# Design review: a minibinder against TsaE

The starting design is a 76-residue minibinder that lays its first β-strand along a strand of the target, the tRNA threonylcarbamoyladenosine biosynthesis protein TsaE from Coriobacteriales. All structures and binding outcomes here come from computation, and none has been measured.

Target sequence: MSELRLKTASQPQTVALGRMLGGLLVPGDVLVLTGDLGAGKTQLTKGIAAGLGVQADVTSPTFTIEMVYEGTSMPLYHFDLYRLDDPEQLEDTGLFDVLDADGVCAIEWGEQFADQIGPARLDVYVTRLDDEAAPGEEPPREVRLVAHDARGEELVAALRAAQVR

Starting design: MRIRNLYRMRLLQYEGDRRIVMDASVFRVDGRSWVEIFIRERRRGEVREGIYRVPIRDDSLDSVQQIVEEYARRFR

This is the structural model for those sequences.
Amino acid sequence: MSELRLKTASQPQTVALGRMLGGLLVPGDVLVLTGDLGAGKTQLTKGIAAGLGVQADVTSPTFTIEMVYEGTSMPLYHFDLYRLDDPEQLEDTGLFDVLDADGVCAIEWGEQFADQIGPARLDVYVTRLDDEAAPGEEPPREVRLVAHDARGEELVAALRAAQVR
Amino acid sequence: MRIRNLYRMRLLQYEGDRRIVMDASVFRVDGRSWVEIFIRERRRGEVREGIYRVPIRDDSLDSVQQIVEEYARRFR
Repeated sequence: MSELRLKTASQPQTVALGRMLGGLLVPGDVLVLTGDLGAGKTQLTKGIAAGLGVQADVTSPTFTIEMVYEGTSMPLYHFDLYRLDDPEQLEDTGLFDVLDADGVCAIEWGEQFADQIGPARLDVYVTRLDDEAAPGEEPPREVRLVAHDARGEELVAALRAAQVR
Repeated sequence: MRIRNLYRMRLLQYEGDRRIVMDASVFRVDGRSWVEIFIRERRRGEVREGIYRVPIRDDSLDSVQQIVEEYARRFR
């Protein structure tokens, strides 16, 4: 099991990190995005979508359970499971139809359903580092990636290599 | 005739014993935007479905979501 911790100093840096990650994804990849409101999940997701070649304006699907966007070569399935509290409700979302299919799943608030999603995922945690903010400036973020399978390990290794250069 | 798919969305609504799934596909036909809305309501084992195709001027996510929610309200 592998873990990578990265820091971003600004919203554009968070988007750039997402773009780098999005460029590494292949059909069947699943990302579970965890973070409080305002932590930066939407900015990271905008980057991921850009890395996949999505041209539509990506927004938080908090009131919409799923958005499906067309990327250059594969769709992006963007879920927000915030309003769900029972695993039985997952069947209504259509998640299980797309988890191992033709595109990439980005799942916000999916941590509570980790057992149903399974180990074929990359967990991505976005945390505001409020204690590190300069007065009057936006706080930096920590992006923590946790792999649970061989594919997740490949993604972590590739992203780590891009950071070291 | 040229059809360009833009995006799709799914909304869920739970009201008492009602479970409502709303799927919307947004697309353009010869430059004109449309949304196709599929609604499925489940209530105590009964299933009701509806399909609506609606021309739209504004195909933004917020505008389409409002339209879908309106059709869901009327479907009740």

Binder Arg8 pairs backbone to backbone with target Val68, and binder Arg10 does so with target Ile65 and Glu66. Binder Tyr7, Met9 and Leu61 gather around target Met67, while binder Leu11 and Gln65 meet Thr64 in the adjoining target loop. Binder Leu12, Tyr14 and Arg19 face a helical patch formed by target Gln89, Asp92 and Thr93.

Every edit is to the binder. Each candidate is compared with the parent sequence, meaning the best design up to that point.

## 1. p.Gln65Glu

Gln65, on the binder's helix, hydrogen-bonds to target Thr64. The candidate outperforms the starting design in silico and becomes the parent sequence.

Glu65 keeps that bond, adds hydrogen bonds to the backbone of target Thr62, Phe63 and Thr64, and rests against Phe63. A carboxylate accepts bonds well from a loop's backbone NH groups, which probably explains the gain.

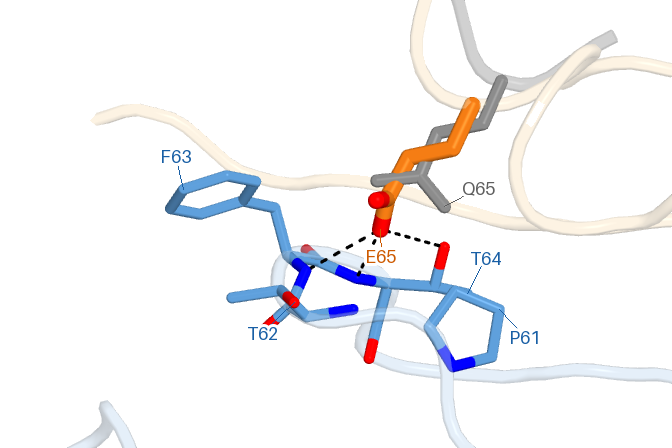
The site of p.Gln65Glu beside target Pro61 to Thr64, with the old side chain in gray, the new one in orange and target residues in blue. These views use one predicted model apiece and draw its polar contacts as dashes; the description keeps to bonds found in a majority of the models.

## 2. p.Arg10Tyr

Besides pairing with the target strand, binder Arg10 hydrogen-bonds to the backbone of target Asp92 and lies against Thr93. With tyrosine, the design is predicted to bind far more weakly, and the edit is dropped.

No reliable bound arrangement emerges. A rigid, neutral ring probably cannot reproduce arginine's long reach to the target backbone.

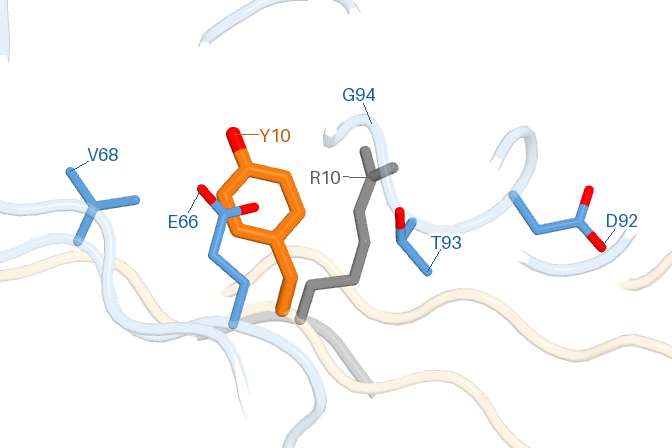
The p.Arg10Tyr edit among target Glu66, Val68, Asp92 and Thr93.

## 3. p.Tyr14Asn

Tyr14, on the binder's first strand, leans on target Gln89 and hydrogen-bonds to Asp92. The predicted effect is negative, so the parent sequence stays.

Asn14 only grazes target Gln89 and makes no bond to Asp92. It is polar, but apparently too short to stand in for the ring and its hydroxyl.

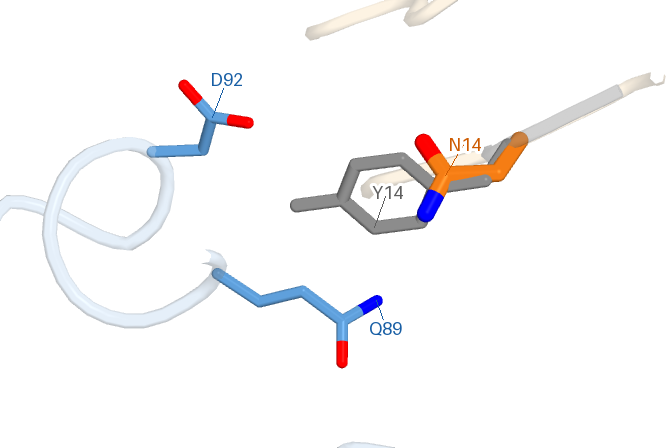
The p.Tyr14Asn edit next to target Gln89 and Asp92.

## 4. p.Arg10His

Histidine replaces the binder arginine that links the target strand to Asp92 and Thr93. This candidate is far inferior by the score and is set aside.

Its placement on the target is uncertain. Histidine can donate hydrogen bonds, but it is short and mostly neutral, so both ring substitutions suggest a need for arginine's length, flexibility or charge.

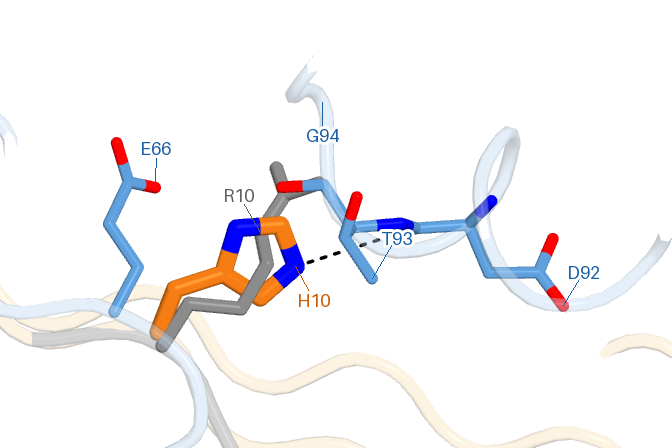
The p.Arg10His edit with target Glu66, Asp92, Thr93 and Gly94.

## 5. p.Met9Arg + p.Leu11Thr + p.Leu61Asn

In the parent sequence, binder Met9 touches target Met67, binder Leu11 covers target Phe63 and Thr64, and binder Leu61 meets target Met67 and Tyr69. The candidate underperforms heavily in silico and is not kept.

The complex cannot be modelled with confidence. Each edit makes a hydrophobic side chain polar or charged, likely a poor match for this largely nonpolar surface, though their separate effects are unknown.

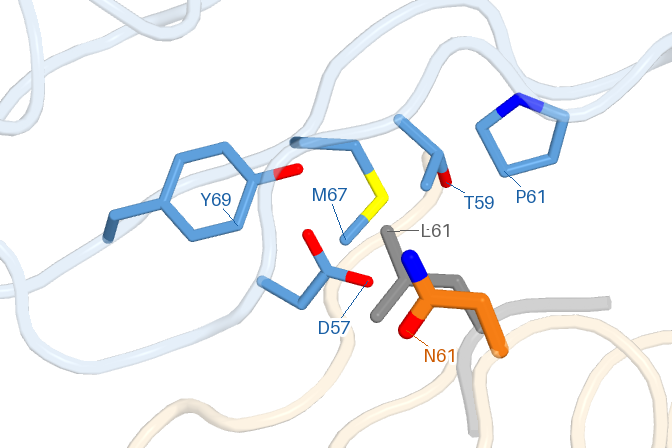
The p.Leu61Asn edit, overlaid on the parent's pose, near target Thr59, Pro61, Met67 and Tyr69.

## 6. p.Leu6Ile + p.Arg8Lys + p.Glu65Tyr

Binder Leu6 brushes target Ala56, binder Arg8 pairs with and rests on target Val68, and binder Glu65 bonds to the target loop. Predicted binding is essentially unchanged, and the parent sequence is retained.

Ile6 skims target Glu70, and Lys8 preserves the Val68 contacts. Tyr65 gives up the hydrogen bonds but lies against target Phe63, which binder Leu11 and Glu69 no longer touch. Aromatic packing may offset the lost bonds, although the other edits could also contribute.

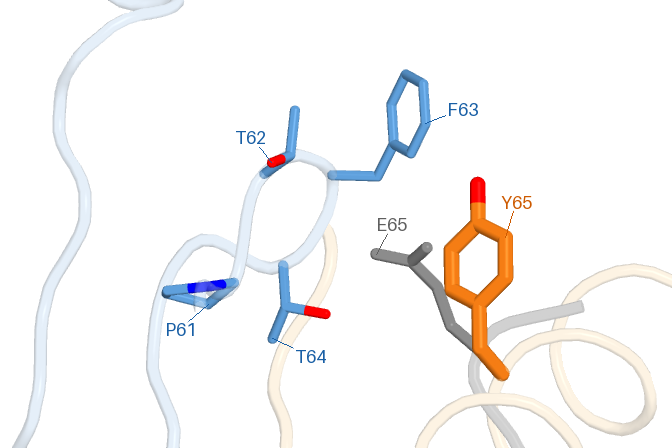
The p.Glu65Tyr edit beside target Pro61, Thr62, Phe63 and Thr64.

## 7. p.Leu11Ile + p.Ile51Val + p.Glu69Leu

Binder Leu11 sits against target Phe63 and Thr64, and Glu69 on the binder helix also touches Phe63. Ile51, on the binder's fourth strand, has no lasting target contact. Together the edits are predicted to make binding much tighter, and all three enter the parent sequence.

Ile11 and Leu69 keep the same partners and Val51 stays off the interface, so the contacts alone do not explain the gain. Leucine may suit a phenyl ring better than glutamate does, and β-branched isoleucine may steady the strand, but no edit can be credited individually.

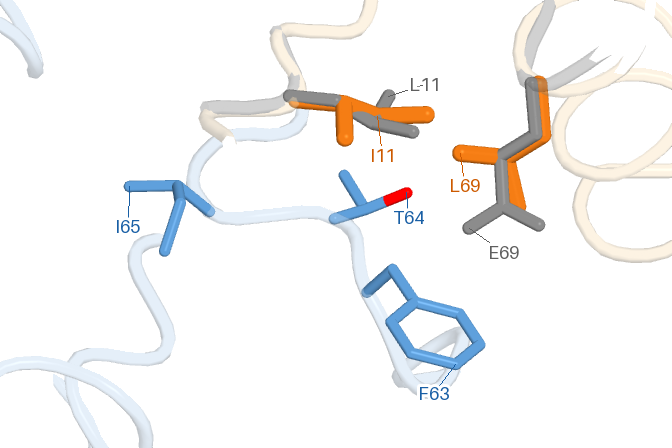
The p.Leu11Ile and p.Glu69Leu edits around target Phe63, Thr64 and Ile65.

## 8. p.Tyr14Ile + p.Asp62Leu + p.Glu65Arg

Binder Tyr14 contacts target Gln89 and Asp92, and binder Asp62 lightly touches target Thr59 and Pro61. Binder Glu65 bonds to the loop while resting on target Pro61 and Phe63. The predicted effect is strongly negative, and the edits are discarded.

Ile14 retains only target Gln89, Leu62 has no stable partner, and Arg65 merely grazes target Phe63 and Thr64. Binder Arg10 gains packing on target Ile65, but binder Ile11 leaves the loop and Leu12 loses target Thr93. Weakening both ends of the interface at once is a plausible cause.

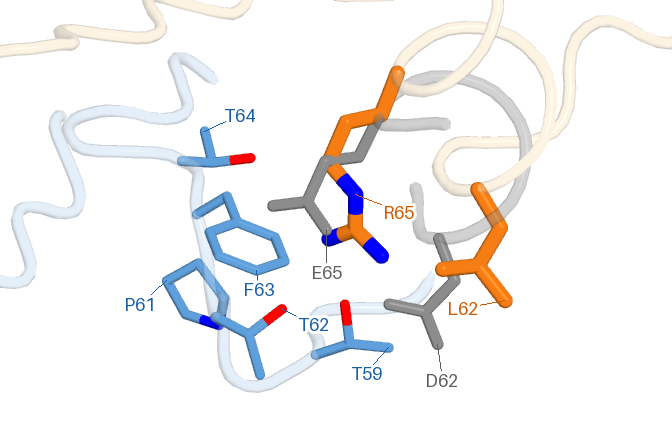
The p.Glu65Arg and p.Asp62Leu edits along the target loop from Thr59 to Thr64.

## 9. p.Arg10Phe + p.Arg19Glu + p.Leu69Pro

Binder Arg10 reaches the backbone of target Asp92, and Arg19, on the binder's second strand, forms a salt bridge with that aspartate. Binder Leu69 touches target Phe63. By the score the candidate is greatly inferior, leaving the parent sequence in place.

No dependable pose is found. Any of the edits could be responsible: Phe10 cannot donate a side-chain hydrogen bond, Glu19 puts like charges together, and Pro69 may disrupt the helix.

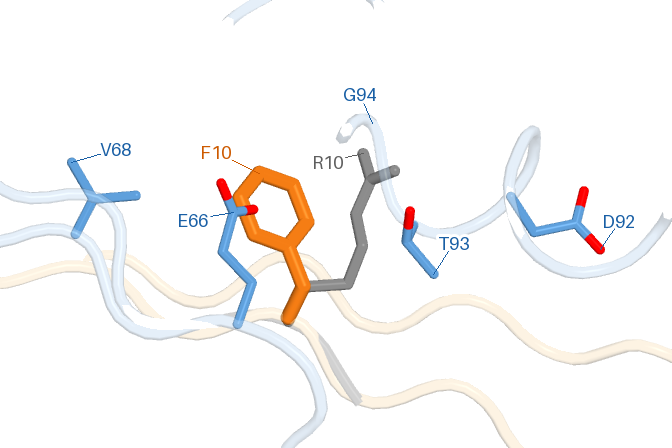
The p.Arg10Phe edit, superposed on the parent's pose, with target Glu66, Val68, Asp92 and Thr93.

## 10. p.Leu12Tyr + p.Tyr14Asn + p.Glu65Tyr

Binder Leu12 nestles among target Ile65, Asp92 and Thr93. Binder Tyr14 bonds to target Asp92, and binder Glu65 to the loop. The candidate is predicted to bind much more weakly and goes no further.

The binder has no well-defined position on the target. Asn14 was already unfavorable alone, and Tyr12 may be too bulky for the space leucine fills.

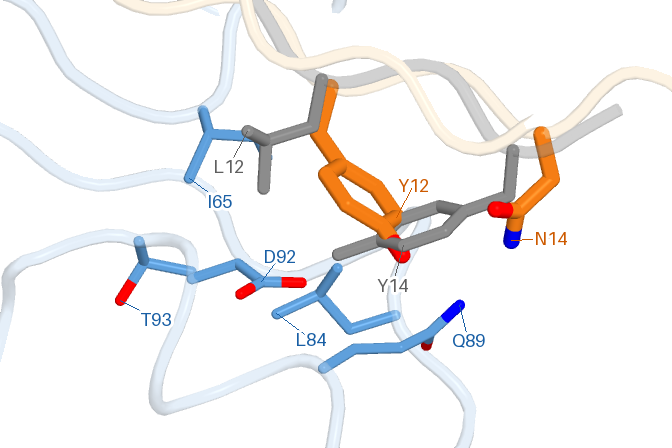
The p.Leu12Tyr and p.Tyr14Asn edits near target Ile65, Gln89, Asp92 and Thr93.

## 11. p.Arg8Gln + p.Leu12Ile + p.Glu65Asp

Binder Arg8 lies on target Val68, binder Leu12 spans target Ile65, Asp92 and Thr93, and binder Glu65 engages the backbone of target Thr62 to Thr64. In silico the candidate underperforms by a wide margin, so none of its edits carries forward.

Gln8 and Ile12 keep their predecessors' contacts. Asp65 touches target Pro61 and bonds to Thr64, but loses the backbone bonds and the Phe63 packing. Its shorter reach is the most visible suspect, suggesting that negative charge alone is insufficient, though the other edits may share the cost.

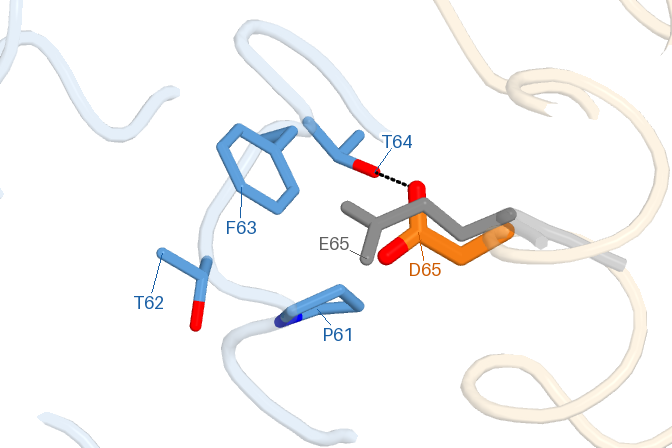
The p.Glu65Asp edit facing target Pro61, Thr62, Phe63 and Thr64.

## 12. p.Leu12Tyr + p.Arg19Asp + p.Glu65Tyr

Binder Leu12 and Arg19 both meet target Asp92, through packing and a salt bridge respectively, while binder Glu65 holds the loop. The combination has a large negative predicted effect and is dropped.

The modelled docking is too uncertain to read contacts from. Asp19 would be expected to repel target Asp92, and Tyr12 may again crowd its site, but neither is tested alone.

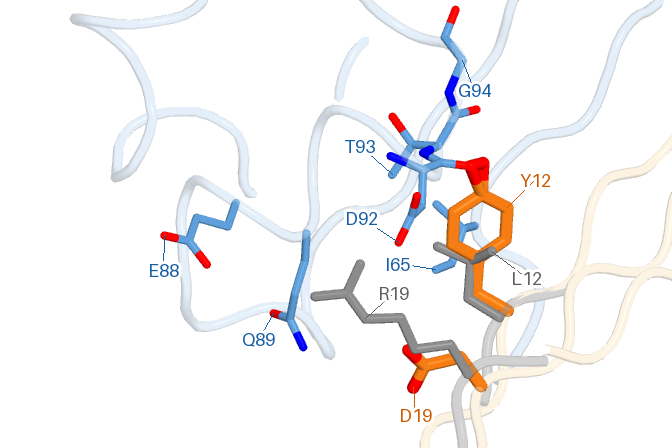
The p.Leu12Tyr and p.Arg19Asp edits with target Ile65, Gln89, Asp92 and Thr93.

## 13. p.Ile11Phe

Ile11, on the binder's first strand, rests against target Phe63 and Thr64. Phenylalanine makes the design markedly inferior by the score, and isoleucine stays.

Phe11 touches the same residues, so the contacts leave the loss unexplained. Perhaps the larger ring fits poorly where leucine and isoleucine are accommodated.

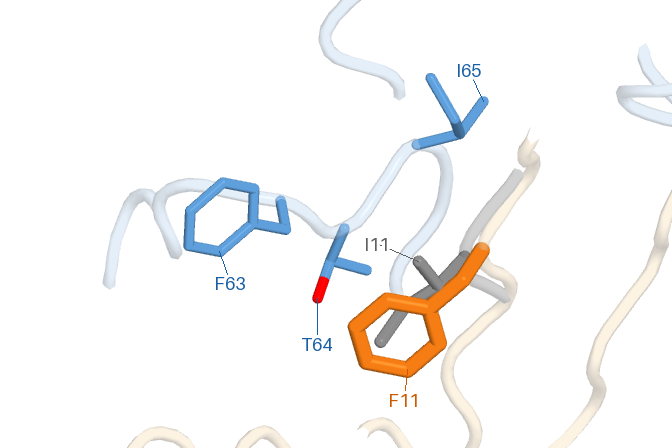
The p.Ile11Phe edit beside target Phe63, Thr64 and Ile65.

## 14. p.Tyr14Ile + p.Arg19Asn + p.Glu65Ser

Binder Tyr14 and Arg19 supply a hydrogen bond and a salt bridge to target Asp92, and binder Glu65 bonds to the loop. Far weaker binding is predicted, and the parent sequence stands.

Ile14 touches only target Gln89, Asn19 hydrogen-bonds to target Asp92, and Ser65 has no consistent contact. Binder Arg42 picks up a salt bridge to target Asp92 and binder Arg10 gains target Ile65, while binder Leu12 and Leu61 lose target Thr93 and Tyr69 respectively. The new contacts apparently cannot make up for those lost.

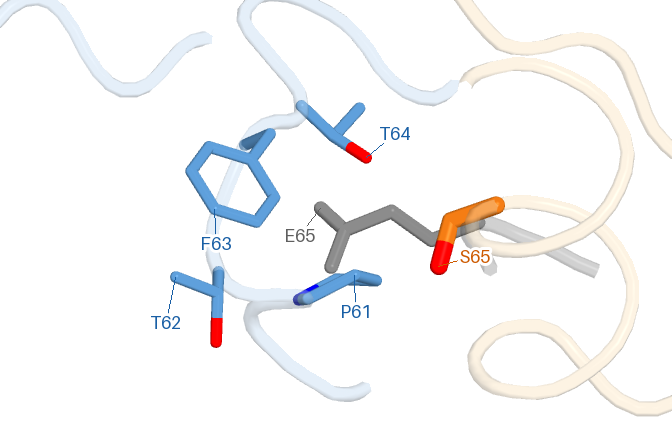
The p.Glu65Ser edit next to target Pro61, Thr62, Phe63 and Thr64.

## 15. p.Arg8Glu + p.Met9Ala + p.Leu69Met

Binder Arg8, Met9 and Leu69 rest on target Val68, Met67 and Phe63 respectively. The candidate substantially underperforms the parent sequence in silico and is not adopted.

Glu8 keeps the backbone pairing without the packing, Ala9 makes only glancing contacts, and Met69 still meets target Phe63. Binder Tyr7 and Leu61 both lose target Tyr69. Thinner coverage of the target strand is a likely cause, though it cannot be assigned to one edit.

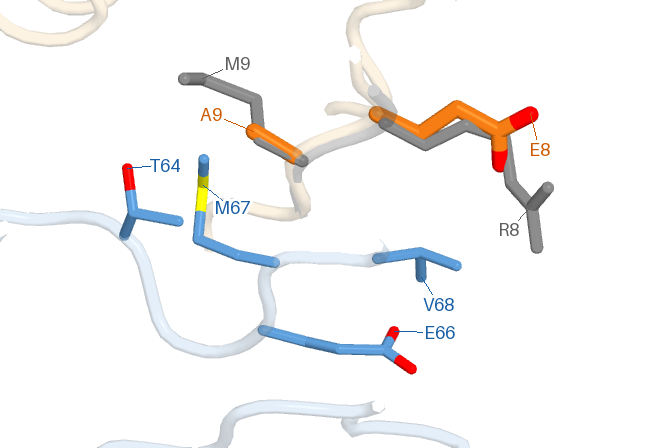
The p.Arg8Glu and p.Met9Ala edits along target Thr64, Glu66, Met67 and Val68.

## 16. p.Tyr7Phe

Tyr7, on the binder's first strand, lies against target Met67 and Tyr69. The predicted effect is about neutral, so the parent sequence keeps tyrosine.

Phe7 holds target Met67 but loses Tyr69, while binder Met9 gains target Thr64. The hydroxyl seems dispensable.

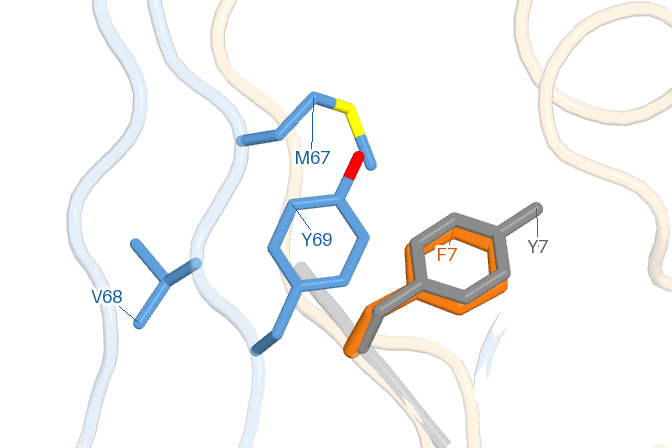
The p.Tyr7Phe edit near target Met67, Val68 and Tyr69.

## 17. p.Leu61Pro

Leu61, on the binder helix, touches target Thr59, Pro61, Met67 and Tyr69. With proline, the candidate is predicted to bind more tightly, and the edit is kept.

Binder Pro61 contacts only target Pro61 and Met67, while binder Met9 gains target Thr64 and binder Arg10 gains target Ile65. Those added contacts also appear in candidates that do not improve, so they are an incomplete explanation. The compact, rigid ring may let the helix sit more snugly.

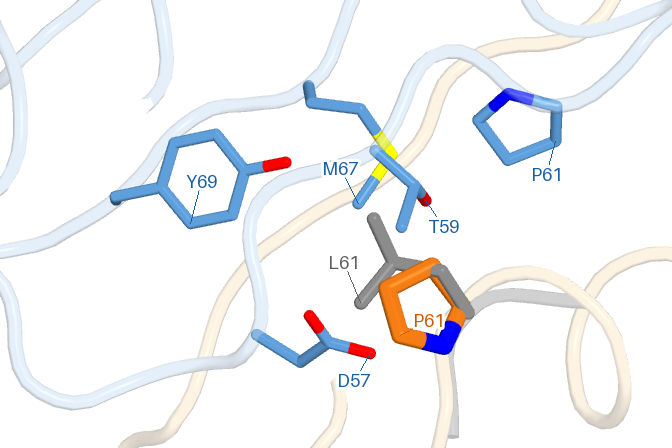
The p.Leu61Pro edit among target Thr59, Pro61, Met67 and Tyr69.

## The resulting design and what the target wants

Candidate 17 is the best overall, carrying p.Leu11Ile + p.Ile51Val + p.Leu61Pro + p.Gln65Glu + p.Glu69Leu. It far outperforms the starting design in silico, and its interface is modelled with confidence.

Final design: MRIRNLYRMRILQYEGDRRIVMDASVFRVDGRSWVEIFIRERRRGEVREGVYRVPIRDDSPDSVEQIVLEYARRFR

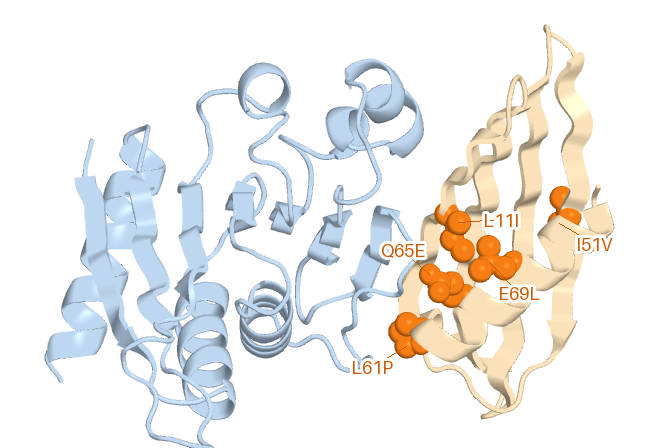
The whole final complex, with the target in pale blue, the binder in pale orange and the side chains that differ from the start as orange spheres.

The predictions favor a binder strand paired with the target strand through binder positions 8 and 10, with nonpolar cover for target Met67. That cover comes from an aromatic ring at binder position 7, methionine at 9 and proline at 61.

Toward target Asp92 and its neighbors, they favor keeping binder Arg10, Leu12, Tyr14 and Arg19. Arg10 and Tyr14 have the most direct support, from single edits. At the target loop, they favor binder Glu65, long enough to bond to the backbone, with aliphatic Ile11 and Leu69 against target Phe63. Tyr65 is tolerated in one combination but brings no predicted gain.

The predictions argue against rings at binder position 10, phenylalanine at 11 and asparagine at 14. On the less certain evidence of combined edits, they also disfavor tyrosine at 12, acids at 19, short or positively charged side chains at 65, and polar or truncated replacements for the hydrophobic residues facing target Met67 and Phe63.